# Designing a minibinder for a SocA-like Panacea domain

The target is a bacterial antitoxin SocA-like Panacea domain-containing protein.

Target sequence: MAVATLNSVADYLLCFAQEHGDVMTPLKLQKMVFYADAWYMALNDGEELIADRFEAWVHGPVARDLYIRFADYKWQPITGEIKCPEFTKDVTEHLDEIYKVFGGYSAYELEQMTHQEEPWLLARAGIPSDVPCRNDIDKDVTAKFYRGMMDA

Starting binder sequence: NGLSGGERKRLKKIARELIDEVSKAFRKARREKRKKLAEADKISSSSTRKEVRYAINLFFAYIAAVLYEIRDFLYSLLN

In silico complex, binder last:
């Protein structure tokens, strides 16, 4: 069972960015939310942060409902007031850490990172990197990949 | 489009070269953004630092938006 919603995680990251003088574009937000869910699963025995699935689009993992929500922005900064959601201590600490680790990267850098990682690559199934597809990214593969990266 | 096979090959070659130039532009913008943010982080007033950081991040976000628009168009020429 998922412990949060896609929109609440996105809203939290947007609020966090605003608090630090940062700017969030739809592409960066997608990547940040992907990593939030991916690392949550890796650290919590495969438990999903959000129920939504990610698709292996040209520019990296995308949650479709989040794309629809911010489609009018295209590549531009997201603006406007966001109500900052509240979570349990554990989820809040997780999202704060995600921002600390990934928030300093540009959308371009995050896109390039996902292109080099197994979850996106396997979902592409050999489709050329510049060809659109909507293939689902396997969450078990995702959890396993990032858990494997941290094992020491 | 009514392009010949040879014209399509030429178009795709140019598109790939321009995609490469877009990648170079992303890397250059990243370097400049990091330099400006490092300068902004020397500001002692936290409220002023936040405002200056926002202006820098916003400027480079719009640069990146243009680069993505161009790259998205160039990718469409490859399909």
């Amino acid at each position: 069972m998922a412990v949060a919603t896609l929109n609440s995680v996105a809203d939290y990251l947007l609020c966090f960015a605003q608090e630090h003088g940062d700017v969030m574009t739809p592409l960066k937000l997608q990547k940040m939310v992907f990593y939030a869910d991916a690392w949550y699963m890796a650290l919590n025995d495969g438990e999903e942060l959000i129920a939504d699935r990610f698709e292996a689009w040209v520019h990296g993992p995308v949650a479709r409902d989040l794309y629809i929500r911010f489609a009018d922005y295209k590549w531009q900064p997201i603006t406007g007031e966001i109500k900052c959601p509240e979570f349990t201590k554990d989820v809040t600490e997780h999202l704060d850490e995600i921002y600390k680790v990934f928030g300093g990267y540009s959308a371009y850098e995050l896109e390039q990172m996902t292109h080099q990682e197994e979850p996106w690559l396997l979902a592409r199934a050999g489709i050329p990197s510049d060809v659109p597809c909507r293939n689902d990214i396997d969450k078990d593969v995702t959890a396993k990949f990032y858990r494997g990266m941290m094992d020491a | 489009n009514g392009l010949s096979g040879g014209e399509r090959k030429r178009l795709k070659k140019i598109a790939r070269e321009l995609i490469d130039e877009v990648s170079k532009a992303f890397r250059k913008a990243r370097r400049e953004k990091r330099k400006k943010l490092a300068e902004a982080d020397k500001i002692s007033s936290s409220s002023t630092r936040k405002e200056v950081r926002y202006a820098i991040n916003l400027f480079f976000a719009y640069i990146a938006a243009v680069l993505y628009e161009i790259r998205d168009f160039l990718y469409s020429l490859l399909n």

All structures and binding effects here are computed predictions, and experiments might show something different.

## 1. What do L58F and A61G do together?

The pair is computed to be strongly unfavorable, so the starting design remains the current lead. On the binder's second helix, L58 rests against target V23 and P77, and A61 also meets P77. The candidate cannot be placed reliably on the target. Phenylalanine may crowd this patch, or glycine may loosen the helix, but their effects cannot be separated here.

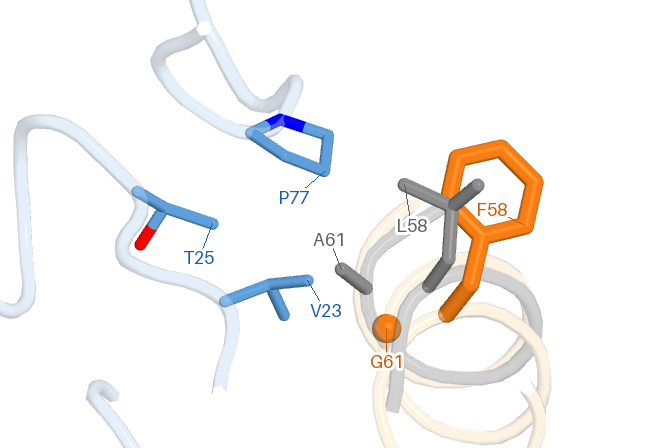
L58F and A61G, with old side chains in gray, new ones in orange, and target V23, T25 and P77 in blue. Each close-up shows one of several predicted models, with close polar atoms joined by dashes; only those that persist from model to model count as bonds in the text.

## 2. How does N79D affect the design?

The substitution is computed to be neutral and is not kept. N79, in the binder's terminal loop, only grazes target D130 and V131, and aspartate forms no lasting contact. There appears to be little to lose.

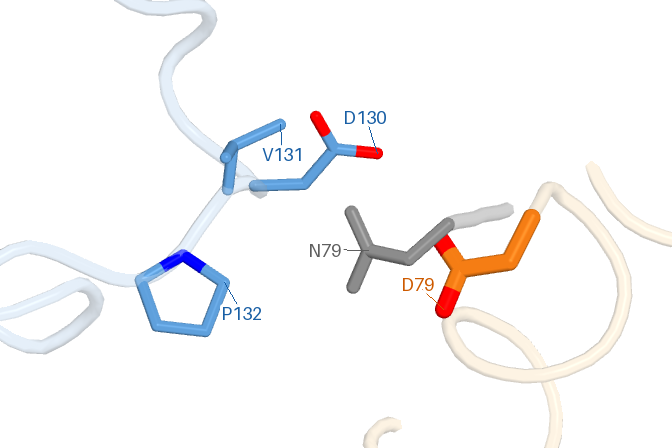
N79D near target D130, V131 and P132.

## 3. What follows from pairing S23H with Y68F?

This candidate is computed to be favorable and becomes the current lead. On the first helix, S23 hardly reaches target Y108, whereas histidine lies against it and forms a hydrogen bond.

On the second helix, Y68F removes hydrogen bonds to target E111 and the Y108 backbone. The ring stays against target L27, W75 and Y108, exchanging H59 for A107. Elsewhere, binder R30 gains a hydrogen bond to the target's G104 backbone, and binder D72 gains one to target W75. Fuller coverage of Y108 may help, as may a less polar ring among hydrophobic neighbors, but neither substitution can be credited alone.

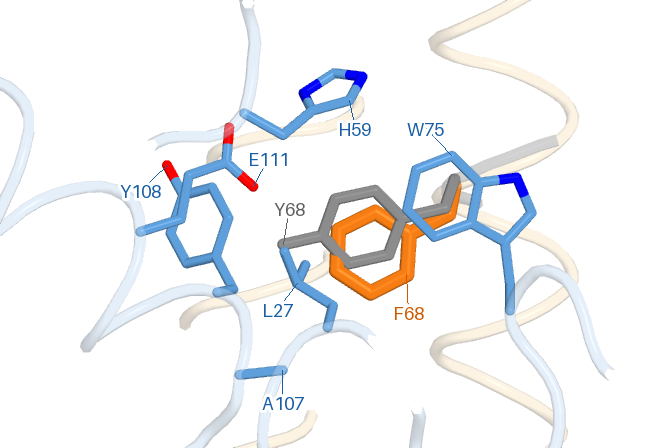
Y68F among target L27, H59, W75, A107, Y108 and E111.

## 4. What happens with K50S and L58A?

Together they are computed to make little difference, and neither is retained. Binder K50, on the second helix, lies against target E19, while serine only skims target H20 and G21. Alanine at 58 reduces the packing against target V23 and P77 to a faint touch on V23. Neither long side chain seems essential.

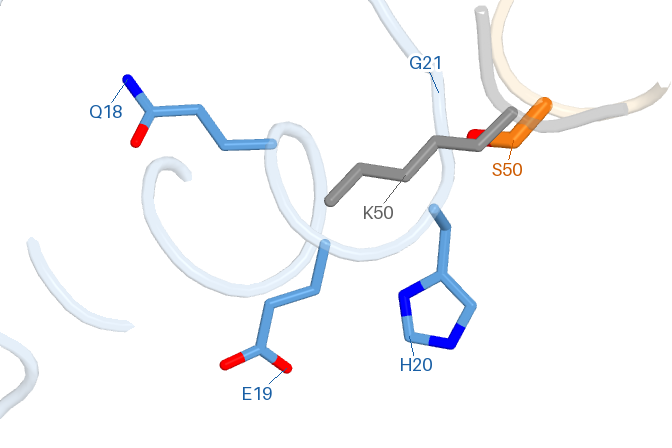
K50S beside target Q18, E19, H20 and G21.

## 5. How does Y54S fare?

Y54S is computed to be unfavorable, so tyrosine stays. This second-helix residue covers target G21 and V23, and its backbone hydrogen-bonds to that of G21. Serine keeps only the packing against G21, and binder R30 and R53 also lose hydrogen bonds to the target backbone. Despite new contacts near the binder's tail, the broad ring's cover over this target loop seems hard to replace.

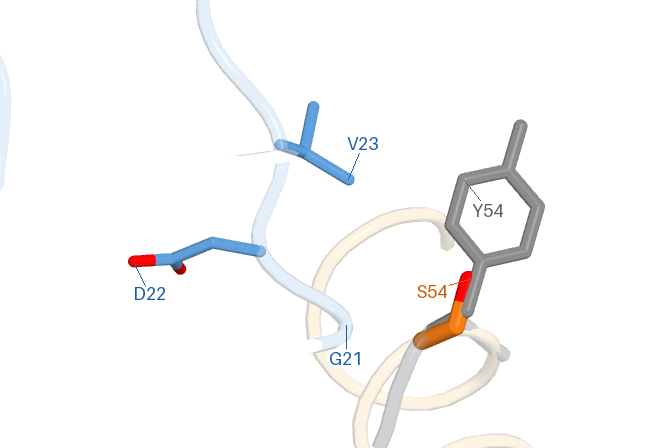
Y54S beside target G21, D22 and V23.

## 6. What is the effect of D72S?

The computed effect is negligible, and the current lead stands. Serine preserves this second-helix position's packing against target W75 but drops the hydrogen bond to it. That bond may be dispensable, or new packing elsewhere, including binder A61 against target P77, may compensate.

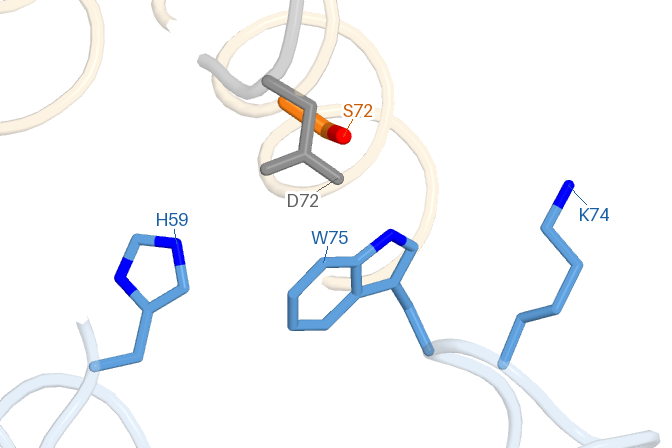
D72S with target H59, K74 and W75.

## 7. Does L58I change the prediction?

Isoleucine is computed to perform much like leucine and is not adopted. Both sit against target V23 and P77, as suits two hydrophobic side chains of equal size facing a nonpolar patch.

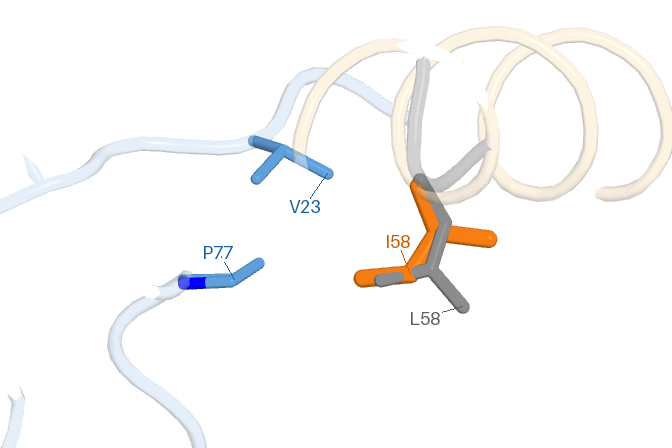
L58I next to target V23 and P77.

## 8. What does H23D do?

It is computed to be neutral, so histidine remains. Aspartate still hydrogen-bonds to target Y108, although it lacks histidine's packing there. This suggests that a polar partner for Y108 is enough at this position, with or without a ring.

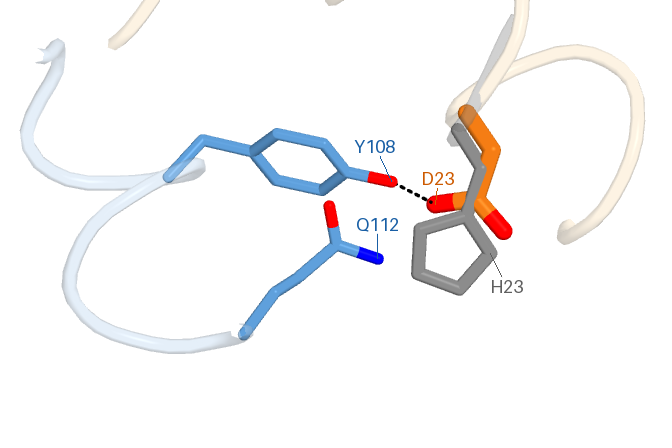
H23D near target Y108 and Q112.

## 9. How does L78M compare with the current lead?

The two are computed to be about level, and leucine stays. Near the end of the second helix, either side chain only brushes target D130, so methionine's flexibility probably has little to act on.

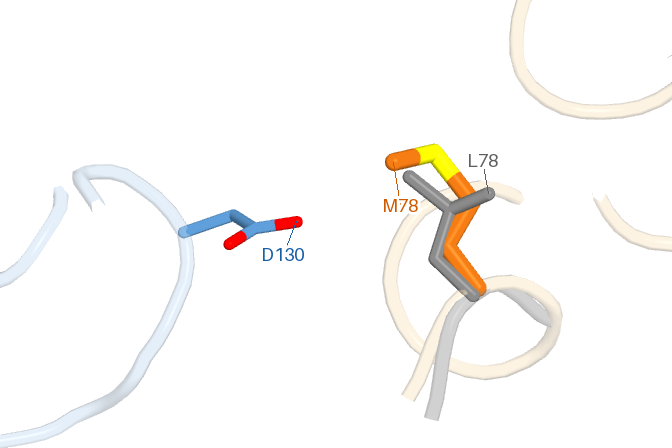
L78M beside target D130.

## 10. What comes of R71L?

R71L is computed to be favorable and is carried forward. Arginine, on the second helix, forms a salt bridge with target E111 and a hydrogen bond with target H59. Leucine gives up both and scarcely meets H59. However, binder F68 and D72 now settle against H59, and binder Y75 against target V58.

Removing a long, charged side chain may let its neighbors fit better. A salt bridge does not always repay the cost of stripping water from its charges.

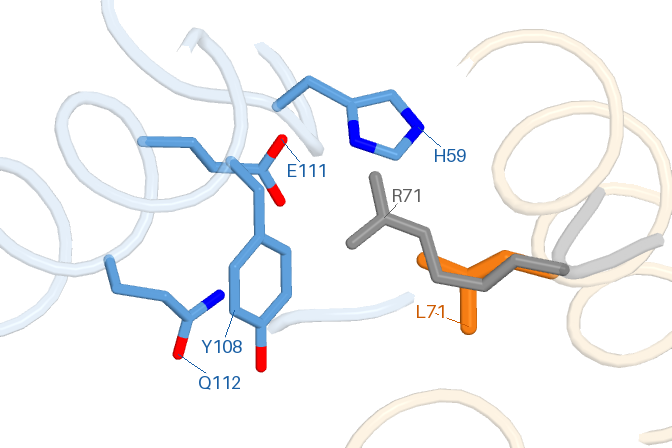
R71L with target H59, Y108, E111 and Q112.

## 11. What does reversing a charge with R30D do?

The reversal is computed to be favorable, making this candidate the current lead. Arginine, on the first helix, forms a salt bridge with target E109. Aspartate still lies against E109, now with a like charge, and hydrogen-bonds to target S106. Binder R53 also gains a hydrogen bond to the target's H20 backbone and packing against G21. The shorter side chain's fit and these new contacts may outweigh the repulsion.

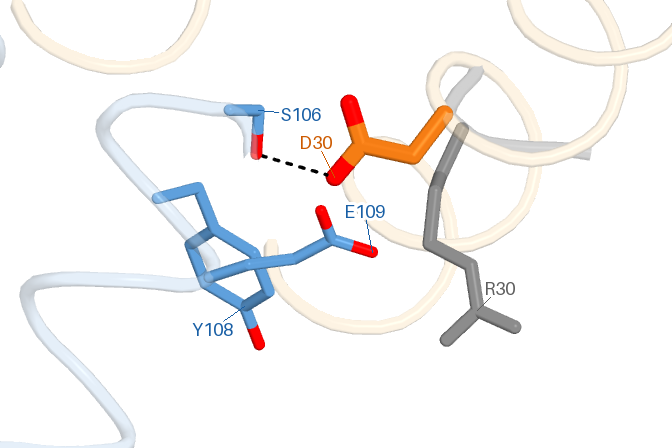
R30D beside target S106, Y108 and E109.

## 12. How does the design respond to N57G?

The computed result is essentially unchanged, and asparagine is retained. Glycine removes this second-helix residue's hydrogen bond to the target's G21 backbone and most of its contact with V23. Added packing by binder K50, A61 and E69 may offset the loss.

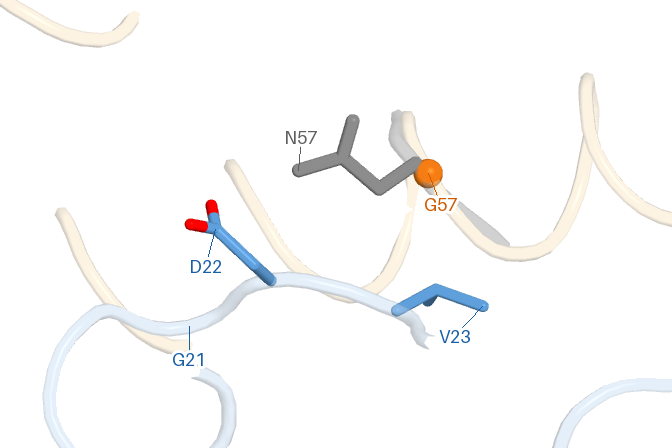
N57G near target G21, D22 and V23.

## 13. What happens when K50A accompanies R53V?

The combination is computed to be neutral and is set aside. Alanine loses contact with target E19. One helical turn along, valine gives up arginine's salt bridge with target D22 and hydrogen bond to the H20 backbone, and only grazes G21.

Binder Y54 also loses its backbone hydrogen bond and packing with target G21. This hints that tyrosine's value lies more in covering target V23.

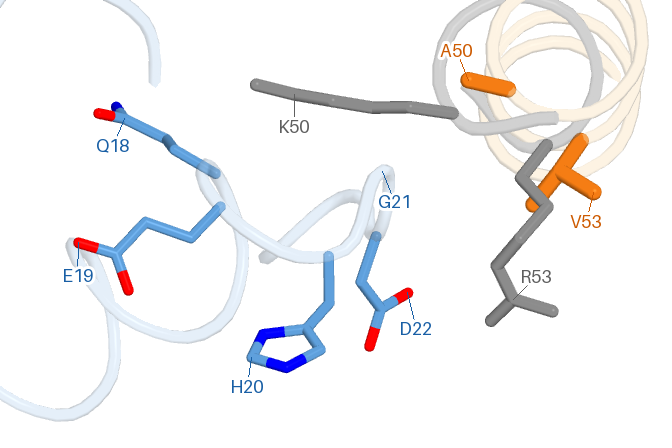
R53V and K50A along target Q18, E19, H20, G21 and D22.

## 14. What is the result of E69K?

No clear change is computed, so glutamate stays. On the second helix, E69 leans on target W75, which lysine hardly reaches. Neither that contact nor the negative charge appears critical.

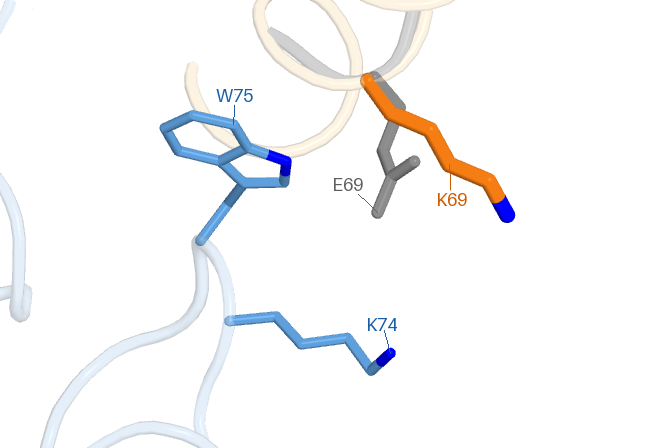
E69K next to target K74 and W75.

## 15. How do D30I and L58Y fare together?

They are computed to roughly match the current lead, which is kept. Isoleucine loses the hydrogen bond to target S106 but removes the like-charge pairing and fits against target S106, Y108 and E109. Tyrosine maintains leucine's contacts with target V23 and P77.

The two effects could cancel. Still, room for a ring at 58 casts some suspicion on A61G in the first candidate.

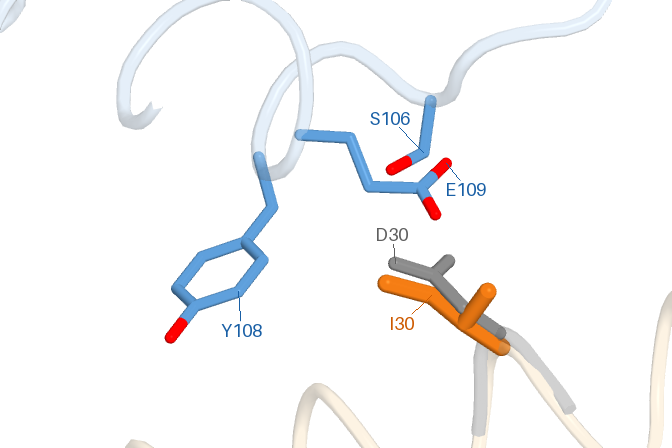
D30I with target S106, Y108 and E109.

## 16. What does R53Q change?

R53Q is computed to be neither favorable nor unfavorable and is not taken up. Glutamine makes only glancing contact with target H20 and G21, losing the backbone hydrogen bond and the salt bridge with target D22. As with valine, those polar links seem to add little overall.

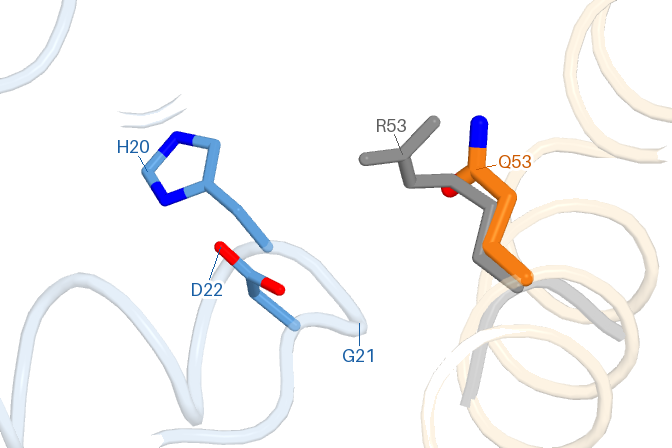
R53Q near target H20, G21 and D22.

## 17. How does Y62E perform?

Its computed effect is neutral, and tyrosine remains. On the second helix, the ring rests against target Q76 and P77. Glutamate hydrogen-bonds to Q76 instead, while binder L58 loses its packing against target V23 and P77. The new bond, and a contact between binder E69 and target K74, may balance these losses.

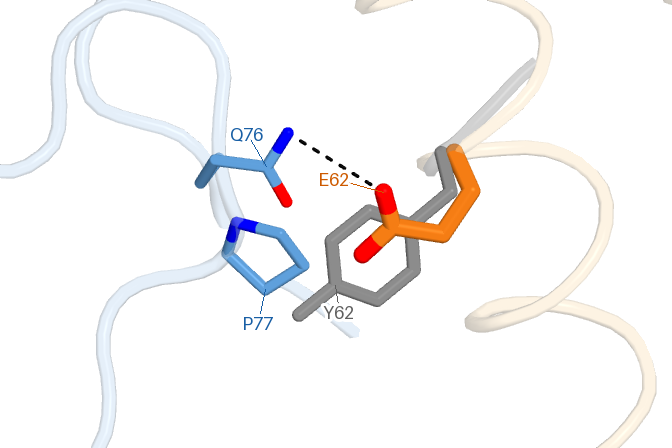
Y62E beside target Q76 and P77.

## 18. What happens with D30H?

Histidine is computed to be unfavorable, so aspartate stays. H30 lies against target S106 and E109, and hydrogen-bonds to E109 in place of S106. The contacts alone do not explain the decline, since isoleucine also lacks the S106 bond. Possibly this site suits compact side chains better than a ring or a long arginine.

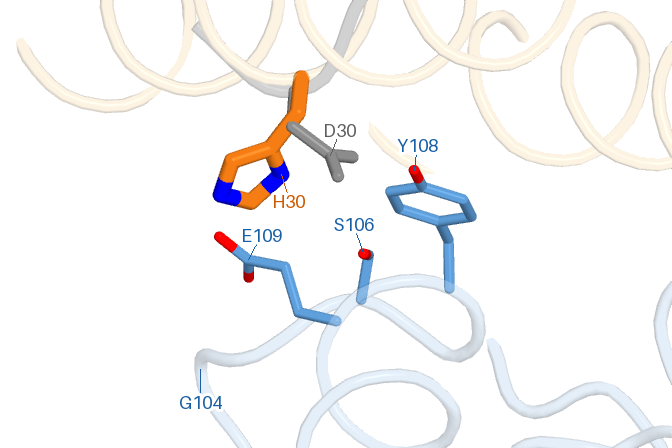
D30H among target G104, S106, Y108 and E109.

## What does this target want from a binder?

The best design overall is candidate 11, which carries S23H, R30D, Y68F and R71L and is computed to be far more favorable than the start.

Its sequence: NGLSGGERKRLKKIARELIDEVHKAFRKADREKRKKLAEADKISSSSTRKEVRYAINLFFAYIAAVLFEILDFLYSLLN

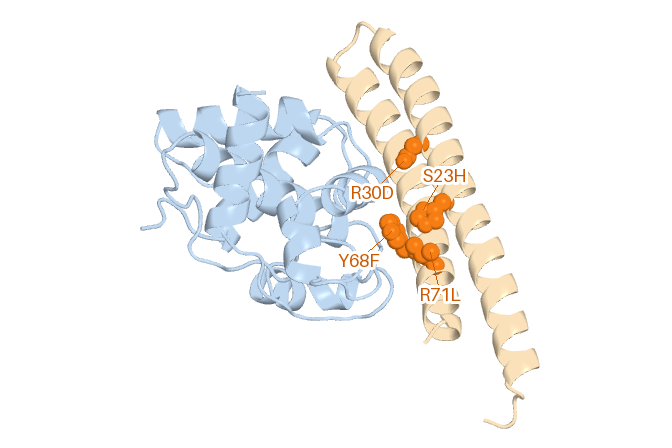
The whole final complex, with the target in pale blue, the binder in pale orange, and side chains that differ from the start as orange spheres.

The predictions favor an interface built around aromatic packing. Binder Y54 covers target V23, and binder F68 sits among target L27, H59, W75 and Y108. Binder F26 also meets Y108, and binder R34 forms a salt bridge with target E109, though neither position is varied.

Around this core, the models favor a hydrogen-bonding partner for target Y108 at binder position 23, where histidine and aspartate do about equally well. They prefer leucine to arginine at 71 and a compact side chain at 30: aspartate, or perhaps isoleucine, which is tested only alongside L58Y. Binder positions 50, 53, 57, 58, 62, 69, 72, 78 and 79 each tolerate some change without predicted gain.

The predictions argue against serine at 54, histidine or arginine at 30, and L58F combined with A61G. They also give no reason to preserve every salt bridge, since those from binder positions 30, 53 and 71 can each be removed with equal or better predicted binding.